# An antibody Fv against a RAWUL domain-containing protein

An arginine, followed directly by a phenylalanine, sat in a loop just beyond a short helix of the target, a RAWUL domain-containing protein. The site thus offered a positive charge beside a largely nonpolar surface. All structures and outcomes described here were computed, and none was tested in the laboratory.

Target sequence: MRVHLSSLLQVSICLECNSSKLRGLKRKWIRCSAQATVLHLKKFIAKKLNLTSFNELDILCNEEILGKDHTLKFVVVTRWRFKKSPLLLHYRPKMDLL

Starting Fv: VH: QVQLQESGPGLVKPSETLSLTCTVSGFSLTNVILSWIRQPPGKGLEWIGYIYSDGFTSFHSPLKSRVTISVDTSKNQFSLKLSSVTAADTAVYYCAKDELLLDSSGRLVPAIVYWGQGTLVTVSS VL: DIQMTQSPSSLSASVGDRVTITCRASENIDDYLAWYQQKQGKAPKLLLYAADNLEDGVPSRFSGSGSGTDYTLTISSLQPEDFATYFCQHDYGYTRTFGQGTKLEIK

Binder residues carry the prefix H: (heavy chain) or L: (light chain), and target residues have none. Numbering is sequential along each chain and follows no antibody scheme.

In the starting model, that arginine, Arg81, formed a salt bridge with L:Asp91, while L:Tyr32 and L:Tyr92 lay against Phe82. H:Tyr52, H:Leu100 and H:Pro110 covered the helix around Phe74, Val77 and Thr78, and H:Asn31 hydrogen-bonded to the preceding loop. A script chose the mutations, and each candidate was built from and compared with the best design so far, called the template.

## H:V32A + H:Y114F + L:Y92D

The candidate carrying H:V32A + H:Y114F + L:Y92D was predicted to bind far worse than the starting design. L:Tyr92, in CDR-L3, had rested on Phe82, whereas H:Val32 only grazed Phe74 and H:Tyr114 had no stable contact. The mutant could not be placed reliably on the target. Exchanging an aromatic ring for a carboxylate beside a phenylalanine was a plausible cause, although that mutation was not isolated.

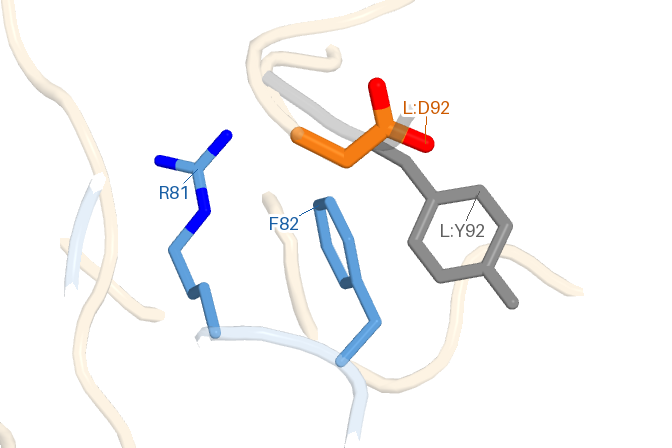
L:Y92D, laid onto the template's pose near Arg81 and Phe82, with the old side chain gray, the new one orange and target residues blue. The close-ups each come from a single predicted structure, whose polar contacts are dashed; the text goes by what most predictions agree on, which may be fewer bonds.

## H:E99Q + L:D91R

With H:E99Q + L:D91R, predicted binding was again far worse. H:Glu99 had leaned on His4, and L:Asp91 in CDR-L3 had paired with Arg81. No dependable pose emerged. An arginine in place of the aspartate would set two positive charges face to face, which probably hurt, though H:E99Q may have contributed.

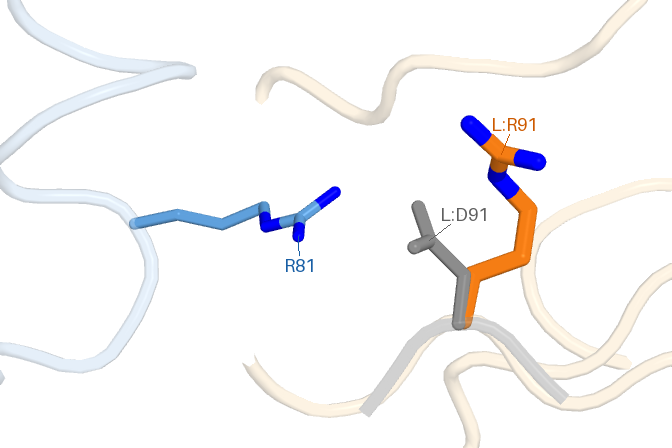
L:D91R, superimposed on the template's pose beside Arg81.

## H:D54V + H:Y114F

H:D54V + H:Y114F left predicted binding about the same, and the template was retained. H:Asp54 in CDR-H2 had touched His70 and formed a salt bridge with Arg79, but it also lay near the like charge of Glu64. Valine made no lasting contact, nor did either residue at H:114. Relief of repulsion and new packing nearby, including H:Ile33 on Thr78, may have offset the lost bridge.

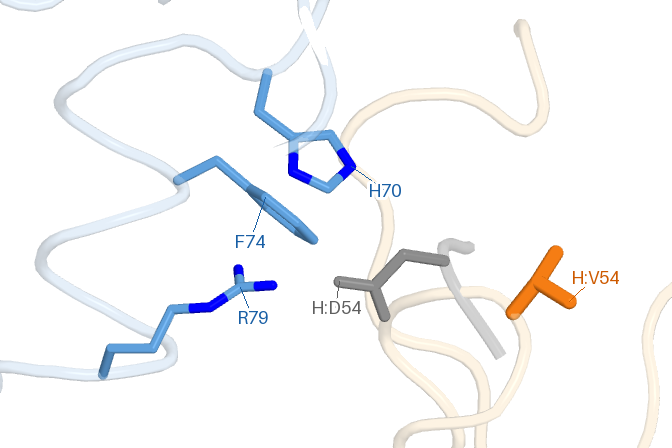
H:D54V with His70, Phe74 and Arg79.

## L:Y32S

The single mutant L:Y32S was predicted to bind better and became the template. The CDR-L1 tyrosine had packed against Arg81 and Phe82 and hydrogen-bonded to the Arg81 backbone. Serine gave up the packing but made a hydrogen bond to Arg81. A small hydroxyl-bearing side chain perhaps suited the surroundings of the arginine better than a bulky ring did.

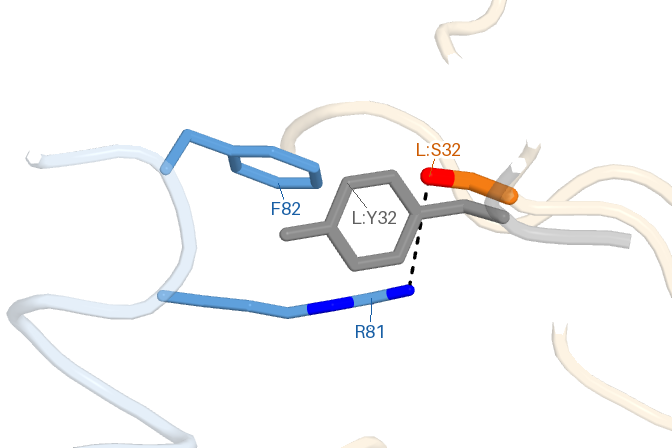
L:Y32S beside Arg81 and Phe82.

## H:L108P + L:D91G + L:Y92I

Far worse binding was predicted for H:L108P + L:D91G + L:Y92I. H:Leu108 in CDR-H3 had contacted Ser6, Leu9, Lys73, Val76 and Val77, while L:Asp91 and L:Tyr92 had held Arg81 and Phe82. The complex could no longer be modelled with confidence. Proline restricts a loop's backbone, glycine cannot form a salt bridge and isoleucine lacks an aromatic face, so any of the three could have been responsible.

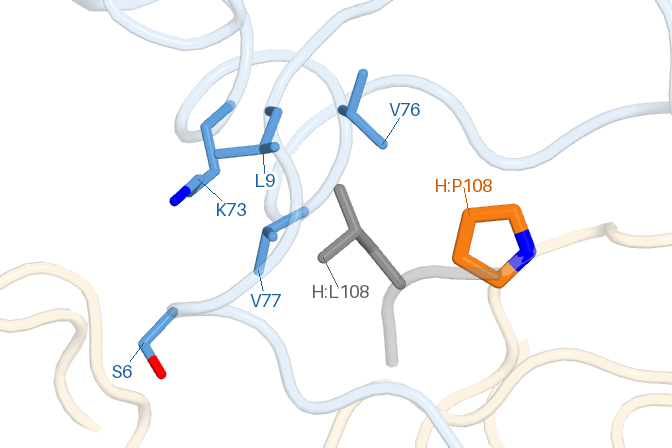
H:L108P with Ser6, Leu9, Lys73, Val76 and Val77.

## H:L108Y + L:D31N

The pair H:L108Y + L:D31N was predicted to bind better, and both mutations joined L:Y32S in the template. Tyrosine kept the leucine's contact with Lys73, dropped the others and reached Ala34. A ring can lie favorably along the hydrocarbon stem of a lysine, which might explain the gain. L:31 in CDR-L1 had no steady partner before or after, but the removal of its charge could also have mattered.

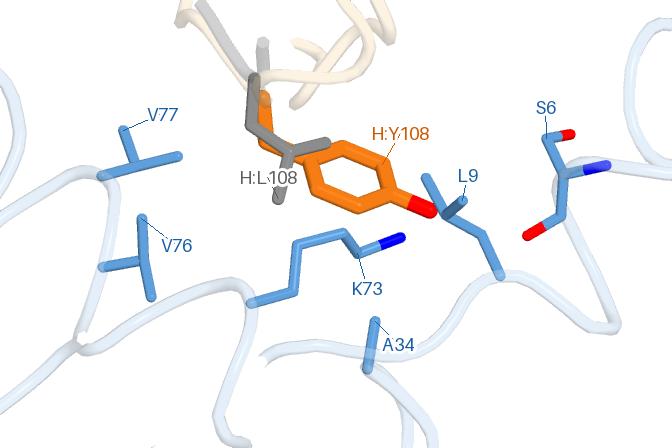
H:L108Y with Ser6, Leu9, Ala34, Lys73, Val76 and Val77.

## H:P110W

On its own, H:P110W made predicted binding far worse. This CDR-H3 proline had nestled against Val77 and Arg81, and with tryptophan no reliable arrangement was found. The large indole probably did not fit there, and the loop may also have lost the rigidity that proline supplied.

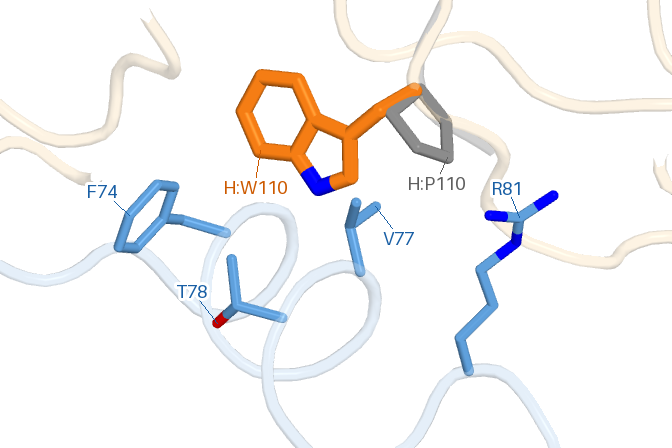
H:P110W, laid onto the template's pose near Phe74, Val77, Thr78 and Arg81.

## H:I33M + H:Y52Q

The H:I33M + H:Y52Q candidate was predicted to bind worse. Methionine at H:33, like isoleucine, merely brushed Phe74, Val77 and Thr78. In CDR-H2, glutamine kept the tyrosine's contact with Thr78 but not with Phe74, and nearby H:Asp54 lost a hydrogen bond it had been making to His70. The missing aromatic packing seemed the likelier cause, though the two mutations were made together.

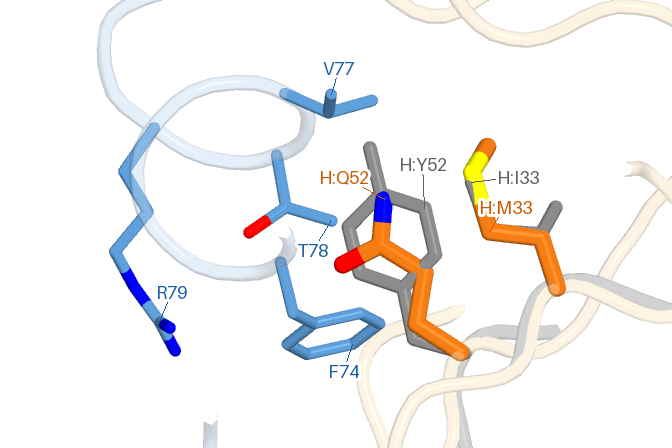
H:I33M + H:Y52Q with Phe74, Val77, Thr78 and Arg79.

## H:T30S + H:N31D + L:D91N

Combining H:T30S + H:N31D + L:D91N gave a candidate predicted to bind far worse. In CDR-H1, H:Thr30 had only skimmed Asp69, but H:Asn31 had hydrogen-bonded to the backbone of Asp69 and Thr71. No trustworthy pose remained. Aspartate at H:31 lacked the amide's hydrogen-bond donor, and asparagine at L:91 lacked the charge that had paired with Arg81. Either change could have been costly despite preserving side-chain shape.

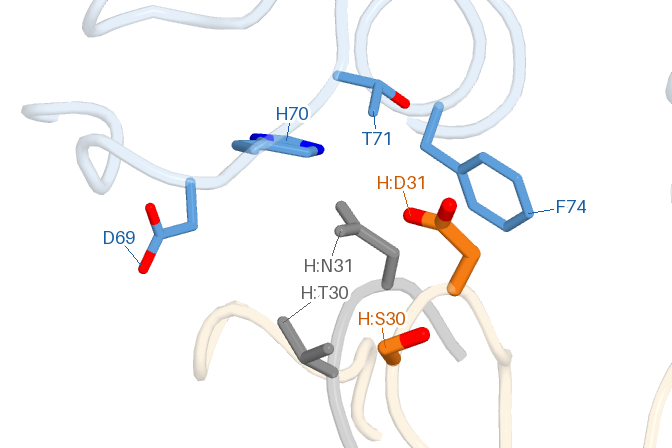
H:T30S + H:N31D with Asp69, His70, Thr71 and Phe74.

## H:N31S + H:P110V

H:N31S + H:P110V was also predicted to bind far worse. Serine hydrogen-bonded to Thr71 and, through its own backbone, to Lys73, but lost the asparagine's bond to Asp69 and its packing on His70, Thr71 and Phe74. Valine still touched Val77 and Arg81. The Fv shifted, and H:Asp54 parted from His70. A shorter reach at H:31 or a less constrained CDR-H3 could have caused the movement.

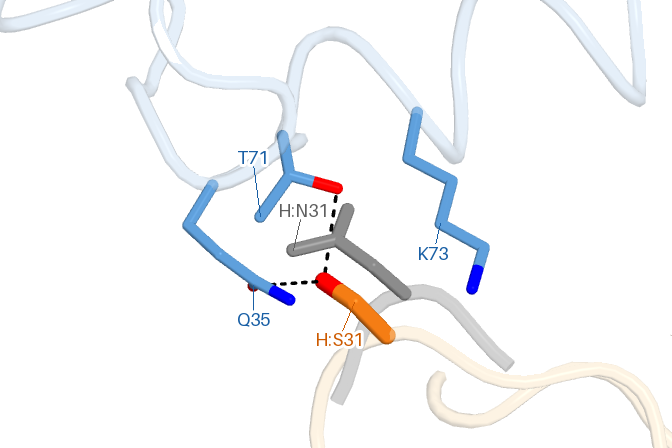
H:N31S near Gln35, Thr71 and Lys73, with the old binder laid onto the new pose.

## H:D103S

Predicted binding was essentially unchanged by H:D103S, and the template stayed as it was. Neither aspartate nor serine at this CDR-H3 position engaged the target consistently, so the mutation apparently had little to disturb.

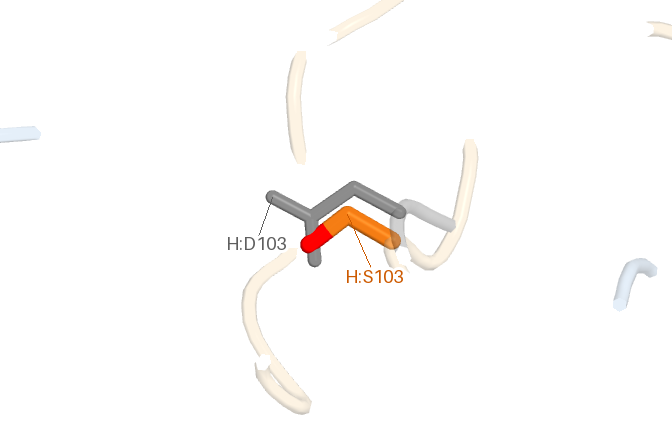
H:D103S, with no target residue near enough to be drawn.

## H:Y52V

The single mutant H:Y52V was predicted to bind far worse. Valine still met Phe74 and Thr78, and H:Ile33 gained packing on both, but H:Asn31 lost its packing on Thr71 and H:Tyr108 left Ala34. These contacts did not readily explain so large a drop. Together with the earlier glutamine variant, the result suggested that this part of the helix favored a broad aromatic ring.

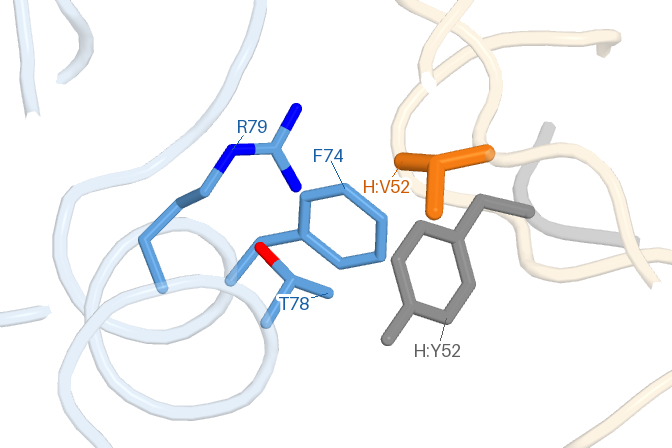
H:Y52V beside Phe74, Thr78 and Arg79.

## L:D30Y + L:E55Y

With L:D30Y + L:E55Y, the Fv was predicted to bind worse. L:Asp30 in CDR-L1 had scarcely reached Phe82. L:Glu55 in CDR-L2, paired with Arg2 in the starting model, had no regular partner in this template. Neither tyrosine found one, although L:Ser32 gained packing on Phe82. The contacts left the decline unexplained.

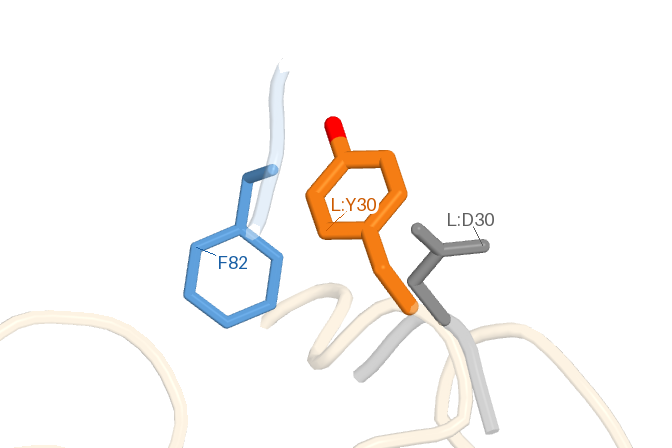
L:D30Y near Phe82.

## H:L101K

The H:L101K candidate was predicted to bind about as well as the template and was not adopted. This CDR-H3 leucine had touched His4 at the start but no longer held any steady contact. Lysine made none either, consistent with a position that could tolerate a charge.

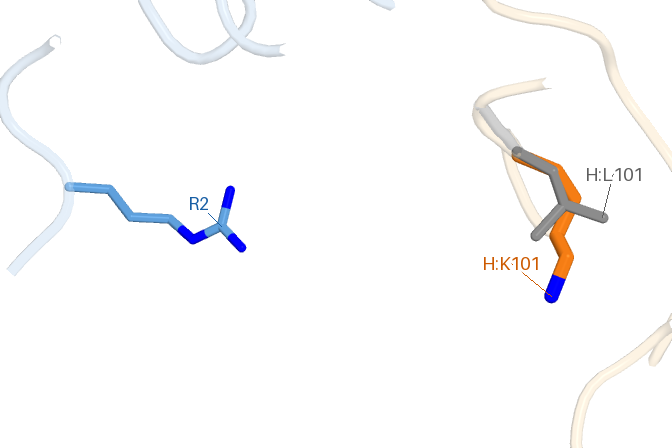
H:L101K near Arg2.

## H:L101K + H:D103S + L:Y94E

Together, H:L101K + H:D103S + L:Y94E gave a candidate that was predicted to bind better, and all three entered the template. None of these positions contacted the target consistently, before or after. Each heavy-chain mutation had been neutral alone, so the gain arose either from L:Y94E in CDR-L3, never tried alone, or from the combination. Longer-range electrostatics or altered loop preferences were possible, but the contacts offered no explanation.

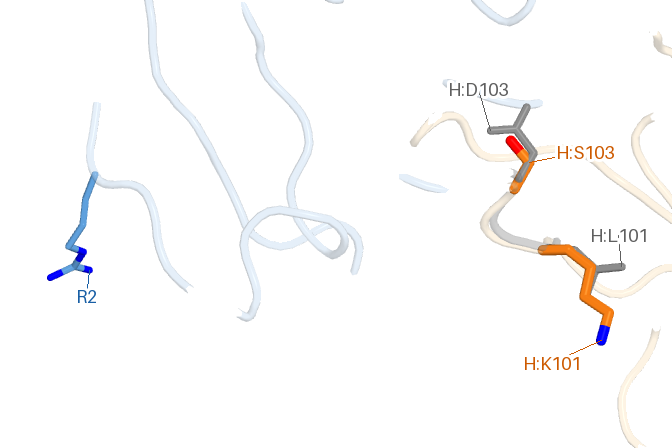
H:L101K + H:D103S with Arg2.

## H:N31D + H:V109L

For H:N31D + H:V109L, predicted binding was far worse. Aspartate hydrogen-bonded to His70 and Thr71 and still touched Phe74, but the bond to the Asp69 backbone disappeared. In CDR-H3, valine had packed against Arg81, whereas leucine only grazed it and Val77. The Fv moved, and H:Asp54 lost its hydrogen bond to His70. The result fitted a preference for asparagine at H:31, although every replacement there came with other mutations.

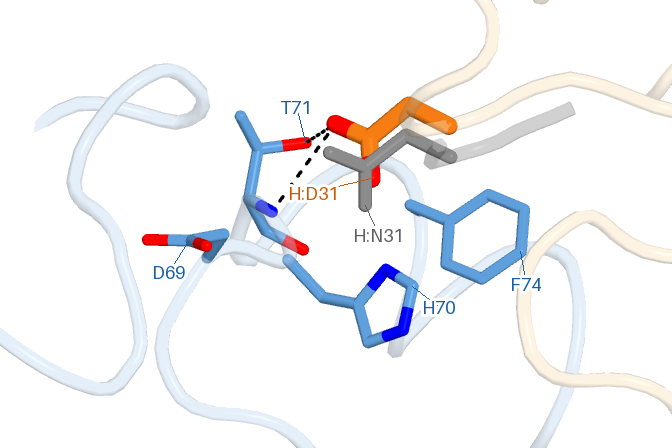
H:N31D with Asp69, His70, Thr71 and Phe74.

## The resulting design

The best design carried H:L101K + H:D103S + H:L108Y + L:D31N + L:Y32S + L:Y94E. It was predicted to bind far better than the starting Fv, and its interface was modelled with confidence.

Final Fv: VH: QVQLQESGPGLVKPSETLSLTCTVSGFSLTNVILSWIRQPPGKGLEWIGYIYSDGFTSFHSPLKSRVTISVDTSKNQFSLKLSSVTAADTAVYYCAKDELKLSSSGRYVPAIVYWGQGTLVTVSS VL: DIQMTQSPSSLSASVGDRVTITCRASENIDNSLAWYQQKQGKAPKLLLYAADNLEDGVPSRFSGSGSGTDYTLTISSLQPEDFATYFCQHDYGETRTFGQGTKLEIK

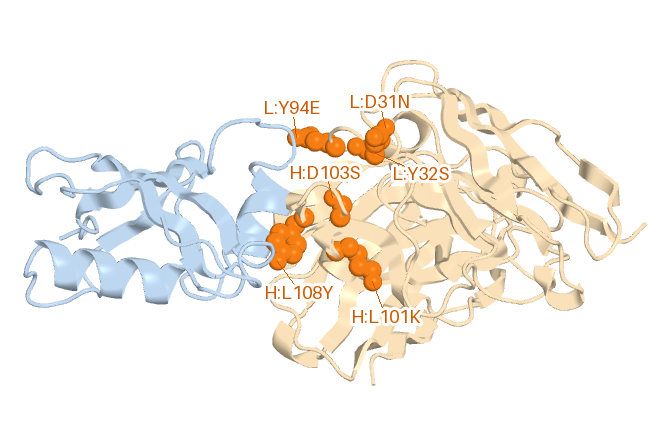
The whole final complex, with the target pale blue, the binder pale orange and side chains that differ from the start as orange spheres.

## What the predictions favored

Around Arg81 and Phe82, the predictions favored a carboxylate at L:91 for the salt bridge and an aromatic ring at L:92. Every candidate that altered either was predicted to bind far worse, though each also carried other mutations. At L:32, a small serine was preferred to tyrosine. In the final model, H:Val109 also packed against Arg81, and H:Arg107 hydrogen-bonded to the backbone of Arg81 and Lys83.

Along the helix, single mutations supported a broad aromatic side chain at H:52 over Phe74 and Thr78, and a compact proline at H:110 against Val77 and Arg81. H:Leu100, never varied, covered Lys73, Phe74 and Val77, and tyrosine at H:108 reached Ala34 and Lys73 as part of a favorable pair. At the preceding loop, the neutral amide of H:Asn31 appeared best suited to the backbone of Asp69 and Thr71.

The changes to avoid, on these predictions, were a neutral or positive residue at L:91, loss of the ring at H:52 or L:92, bulk at H:110, and aspartate or serine at H:31. There was more freedom at H:101 and H:103, and apparently at H:54, where a salt bridge came with a like charge close by.